# Side-chain swaps in a minibinder against a Halomonas NUDIX protein

The target was a NUDIX domain-containing protein from Halomonas.

Target sequence: MDTDNNTRQWAQLFVVSADHRLLLIHHPNASAPWRPAGGELCLEEGFGEAARRTLEASTGLAGPLGPLLHECEVPGEQLPGRWRERYFLVRHDPASQARREMPGRWWSLDELRKAPVGQLKPAWLPELLERVIASDGHTPSSAARL

Starting minibinder sequence: MSLKEFLRKFEKKLQRLMKRVKRRAGKLERAARSGRASPEELRRAARRFMNATDDLADYVEFILWQLFFFLLDQRRRQ

All structures and binding effects described here were predicted by computation, and none was measured.

## F to L at position 62

The first mutant replaced F with L at position 62, in the binder's second helix, and was favored by the calculation. F62 had rested against target residues L68, L69 and H70, and leucine kept the contacts with L68 and L69. Nearby, binder W65 left target P67 and met target R131. The smaller hydrophobic side chain may have suited this leucine patch while letting the tryptophan settle differently. This mutant became the parent sequence.

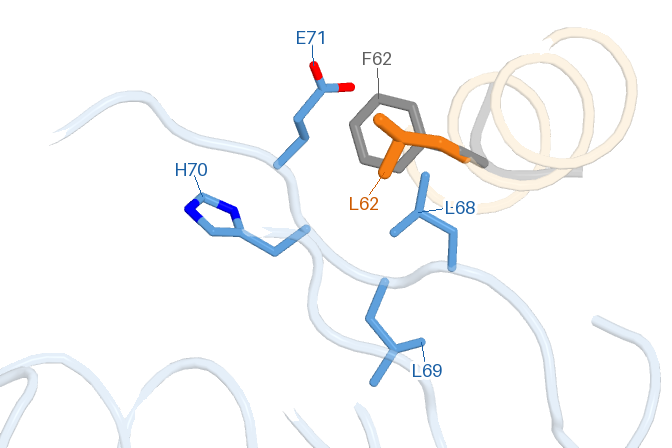
F to L at position 62, with the old side chain in gray, the new one in orange, and target L68, L69, H70 and E71 in blue. The close-ups each come from a single predicted structure, whose polar contacts are dashed; the description keeps to bonds found in a majority of the models.

## L to D at position 62

Swapping L to D at the same position was predicted to be very harmful. The mutant could not be placed reliably on the target, so its contacts were unknown. In the parent sequence, L62 lay against target L68 and L69, where a carboxylate would probably have lost its surrounding water without finding a polar partner. Leucine was retained.

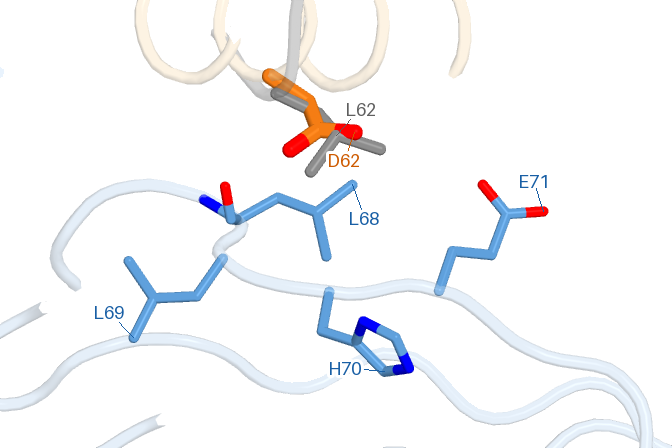
L to D at position 62, overlaid on the pose of the parent sequence, beside target L68, L69, H70 and E71.

## W to L at position 65

The modelled interaction got weaker with W to L at position 65, in the second helix. The broad indole had spanned target L69, R131, V132 and S135, whereas leucine reached only L69. A new contact between binder D55 and target R86 did not make up the difference. This site appeared to need reach as well as hydrophobicity, and W65 stayed.

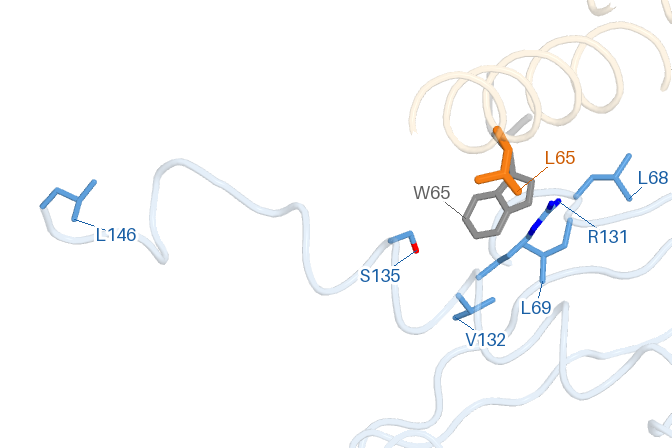
W to L at position 65, among target residues including L69, R131, V132 and S135.

## F to Y at position 69

One helical turn farther along the binder, F to Y at position 69 was disfavored by the calculation. Both rings lay against target R131, but in the mutant, binder W65 lost its own contact with that arginine. The added hydroxyl may have disturbed the way the neighboring aromatic residues shared this surface. The swap was dropped.

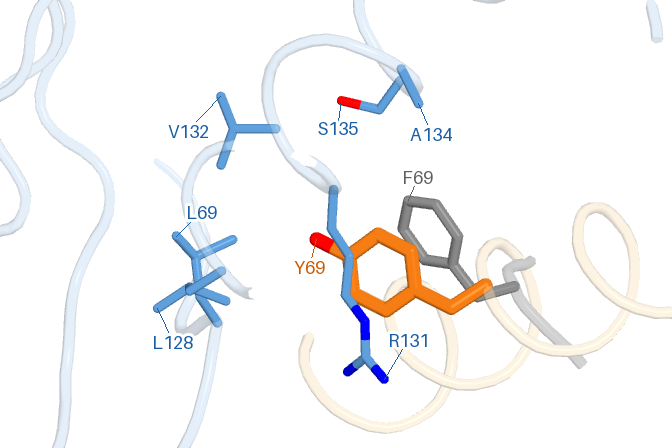
F to Y at binder position 69, near target residues including L128, R131, A134 and S135.

## L to M at position 64

The calculation disfavored L to M at position 64, also in the second helix. Neither side chain touched the target consistently, yet binder W65 again parted from target R131. An indirect effect on the adjacent tryptophan was plausible, although the contacts did not show how it arose. The parent sequence kept L64.

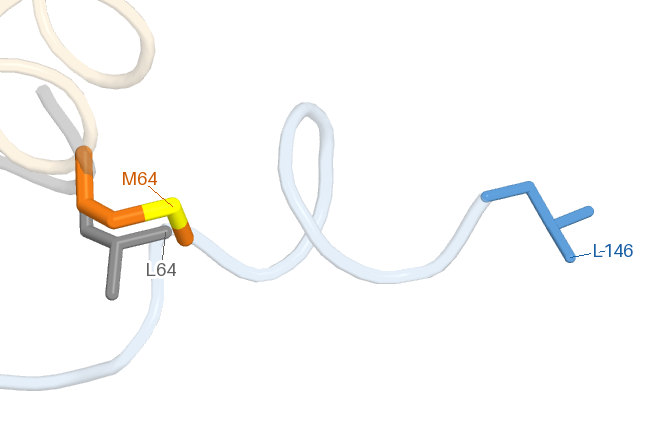
L to M at position 64, shown with target L146.

## N to T at position 51

With N to T at position 51, earlier in the second helix, the modelled interaction got much weaker. N51 had formed a hydrogen bond to the backbone of target E44 and fitted against G46 in the same loop. Threonine only grazed these residues, probably because its short, branched side chain could not reproduce the reach and geometry of the amide.

Elsewhere, binder D58 gained a salt bridge to target R86, and binder W65 exchanged target R131 for P140. These changes did not compensate, and N51 was kept.

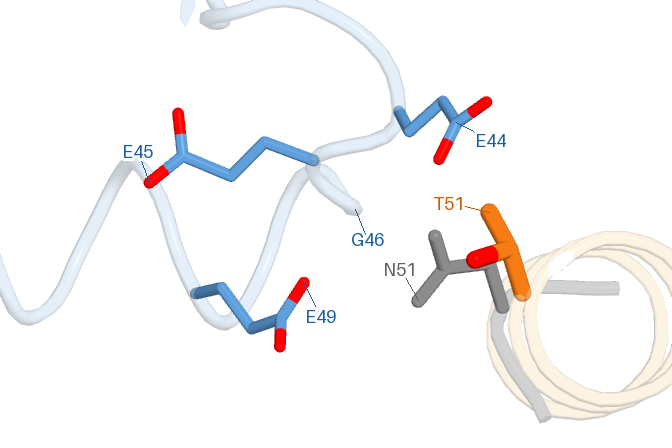
N to T at position 51, beside target E44, E45, G46 and E49.

## R to L at position 24

In the binder's first helix, R to L at position 24 was predicted to be harmless. The arginine's salt bridge to target D2 disappeared, leucine found no lasting partner, and binder N51 slipped away from target G46. The bridge seemed to contribute little, as is common for charge pairs exposed to water. With no clear gain, the swap was not carried forward.

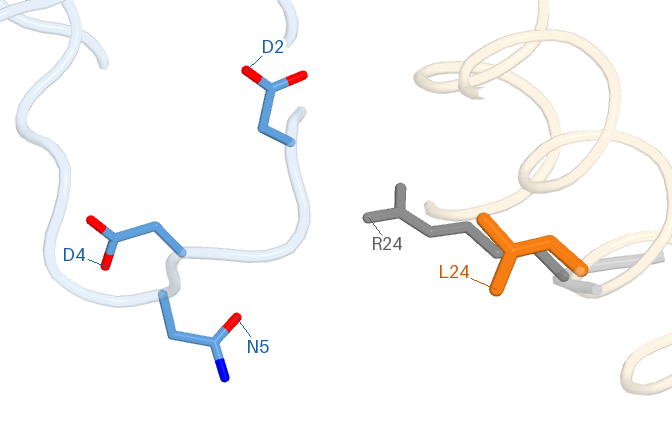
R to L at position 24, with target D2, D4 and N5.

## F to E at position 68

The swap of F to E at position 68, in the second helix, was predicted to be harmful. The phenyl ring had leaned on target S135 and H138, while glutamate only brushed H138. Binder N51 also lost its contact with target G46, but the preceding mutant had tolerated that loss. Replacing a broad nonpolar surface with a charge was therefore the likelier cause, and F68 remained.

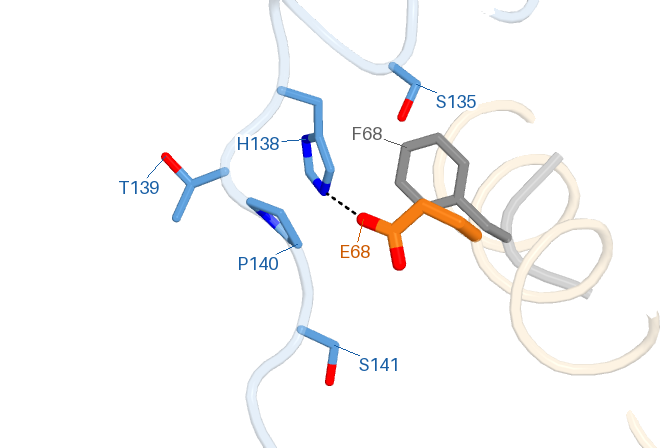
F to E at position 68, near target S135, H138, T139, P140 and S141.

## R to P at position 24

Changing R to P at position 24 weakened the modelled interaction. Like leucine, proline gave up the salt bridge to target D2 and made no persistent contact, so that loss alone was an unlikely explanation. Proline, however, lacks a backbone amide hydrogen and tends to bend or break helices. Distortion of the first helix might also have explained why binder R44 lost its salt bridge to target E44. The parent sequence kept R24.

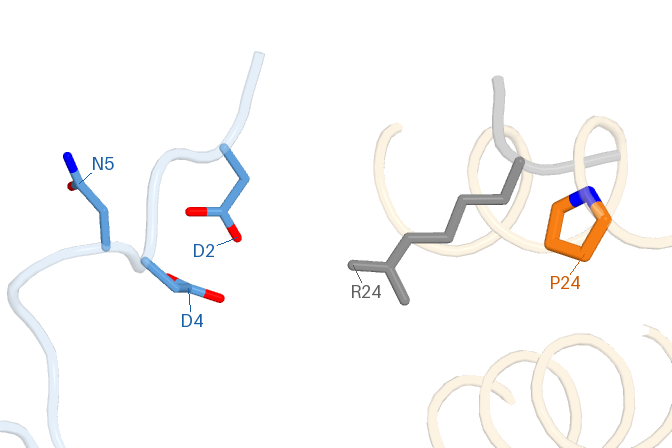
R to P at position 24, with target D2, D4 and N5.

## R to T at position 76

Near the end of the second helix, R to T at position 76 left the modelled interaction about the same. Neither residue engaged the target steadily, and no contacts changed elsewhere, as expected for a position outside the interface. The swap was not adopted.

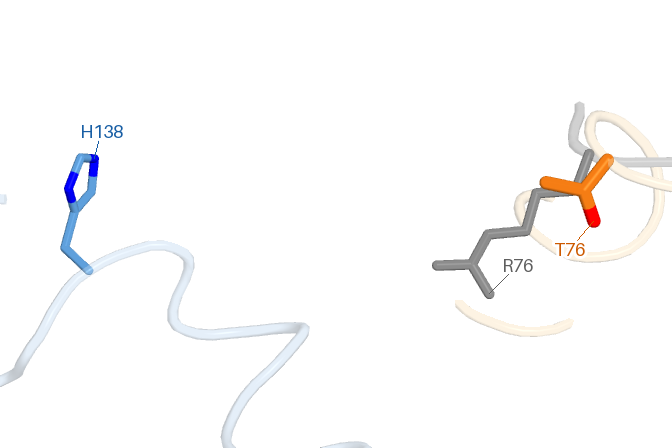
R to T at position 76, shown with target H138.

## K to Q at position 13

The modelled interaction got much stronger with K to Q at position 13, in the first helix. K13 had formed a salt bridge with target E71, but its positive charge also sat close to target R84 and R86. Glutamine hydrogen-bonded to E71 and nestled against both E71 and R84. The neutral amide probably preserved a useful polar contact while relieving repulsion, a reminder that the value of a salt bridge depends on the charges around it.

Contacts also appeared farther away: binder R24 formed a salt bridge with target D4, binder R48 settled against target E44, and binder D55 met target F47. This mutant, carrying both Q13 and L62, became the parent sequence.

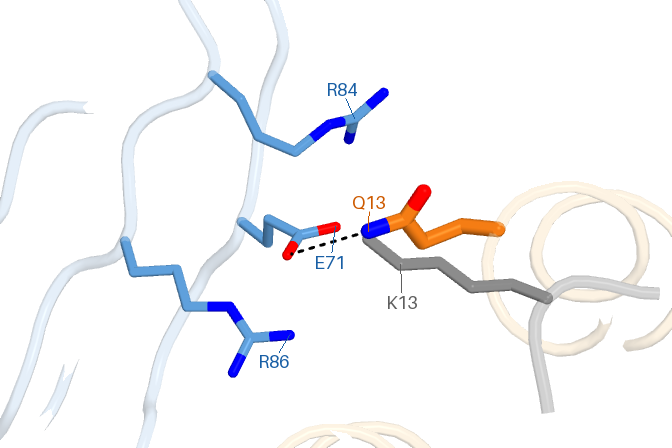
K to Q at position 13, beside target E71, R84 and R86.

## R to K at position 23

The calculation neither favored nor disfavored R to K at position 23, in the first helix. Although lysine kept the positive charge, it did not maintain the salt bridge to target D4 or find another partner. Binder R20 also lost its close fit against D4, and binder R24 lost its salt bridge there. These links to the target's amino terminus appeared to matter little. The parent sequence was left unchanged.

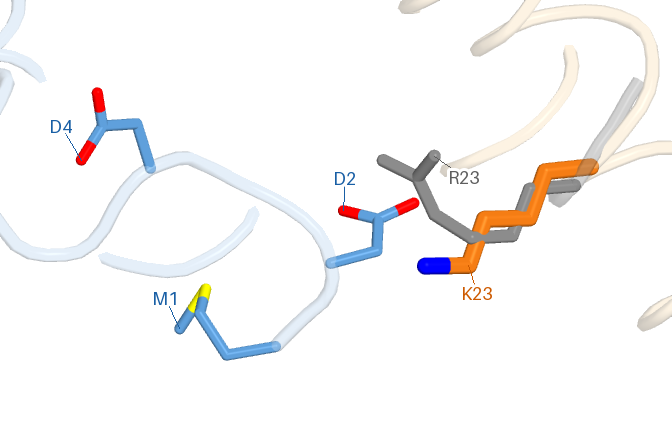
R to K at position 23, with target M1, D2 and D4.

## L to S at position 17

A mutant with L to S at position 17, one turn from Q13, was strongly disfavored by the calculation. L17 had only skimmed target R86, and serine made no regular contact. The larger change was at binder Q13, which lost its hydrogen bond to target E71 and its fit against E71 and R84. Binder R20 also came near the like charge of target R84.

New contacts, from binder R44 to target E44 and from binder Q66 to target R131, did not offset this. Leucine may have supported the first helix and held Q13 in place, a role for which small, polar serine is poorly suited. L17 was retained.

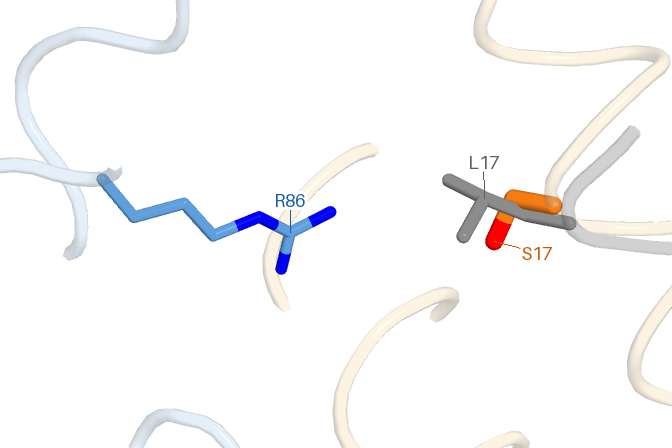
L to S at position 17, shown with target R86.

## K to E at position 27

Reversing a charge in the first helix, K to E at position 27, was predicted to be harmless. The salt bridge to target D2 vanished, and glutamate made no stable contact in its place. Binder R20 and R48 no longer sat snugly against target D4 and E44, respectively, and binder R24 lost its salt bridge to D4. This edge of the interface again seemed forgiving, but the swap offered no advantage and was set aside.

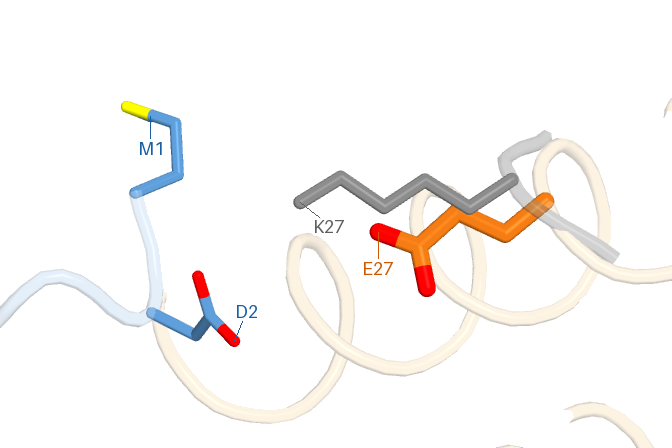
K to E at position 27, with target M1 and D2.

## Y to M at position 59

In the second helix, Y to M at position 59 was predicted to be very harmful. Both side chains lay against target E71, but in the mutant, binder Q13 lost its close fit with target E71 and R84, and binder D55 drew away from target F47. Gains elsewhere, between binder R24, R44 and F69 and target D2, E44 and S135, respectively, were not enough. The rigid ring may have organized the region around E71 in a way that flexible methionine could not. Y59 stayed.

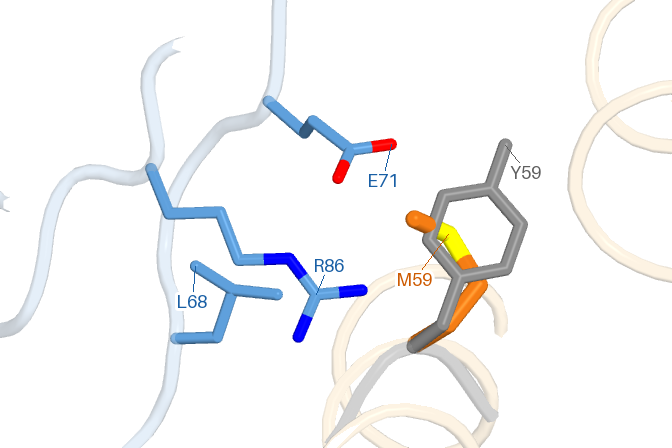
Y to M at position 59, beside target L68, E71 and R86.

## R to Q at position 44

The modelled interaction was essentially unchanged by R to Q at position 44, early in the second helix. Binder R44 had formed a salt bridge with target E44, whereas glutamine had no consistent partner. Binder R48 and N51 still engaged E44, which may have made the bridge redundant. The swap was not carried forward.

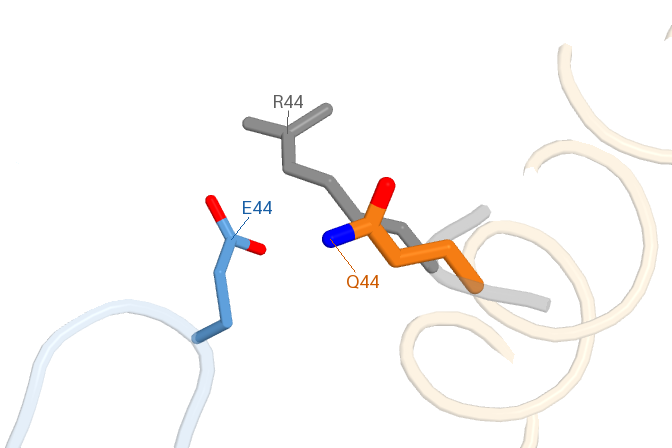
R to Q at binder position 44, with target E44.

## The resulting design

The best design combined F to L at position 62 with K to Q at position 13. The calculation strongly favored it over the starting sequence, and its interface was predicted with confidence.

Final minibinder sequence: MSLKEFLRKFEKQLQRLMKRVKRRAGKLERAARSGRASPEELRRAARRFMNATDDLADYVELILWQLFFFLLDQRRRQ

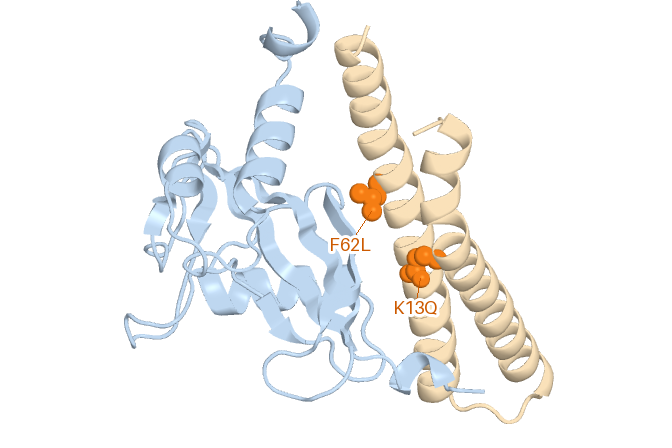
The whole final complex, with the target in pale blue, the binder in pale orange, and the changed side chains Q13 and L62 as orange spheres.

## What this target wants from a binder

The predictions favored nonpolar coverage of the target surface running from L68, L69 and H70 to the helix bearing R131 and S135. At binder position 62, leucine was preferred to phenylalanine and greatly preferred to aspartate. Position 65 was better served by a broad tryptophan than by leucine, and positions 68 and 69 by phenylalanine than by the more polar replacements tried.

Near the mixed charges of target E71, R84 and R86, the predictions favored a neutral hydrogen-bonding side chain at binder position 13 and tyrosine at position 59. They also favored asparagine at position 51, within reach of the target's E44 backbone. Binder L17 and L64 were worth keeping despite little direct contact, perhaps because they supported Q13 and W65.

The salt bridges from binder positions 23, 24, 27 and 44 could each be given up at little predicted cost. The changes to avoid, by these calculations, were a positive charge at position 13, a negative charge at 62 or 68, a proline at 24, and swaps that dislodged Q13 or W65 or broke the hydrogen bond from N51 to the target's backbone.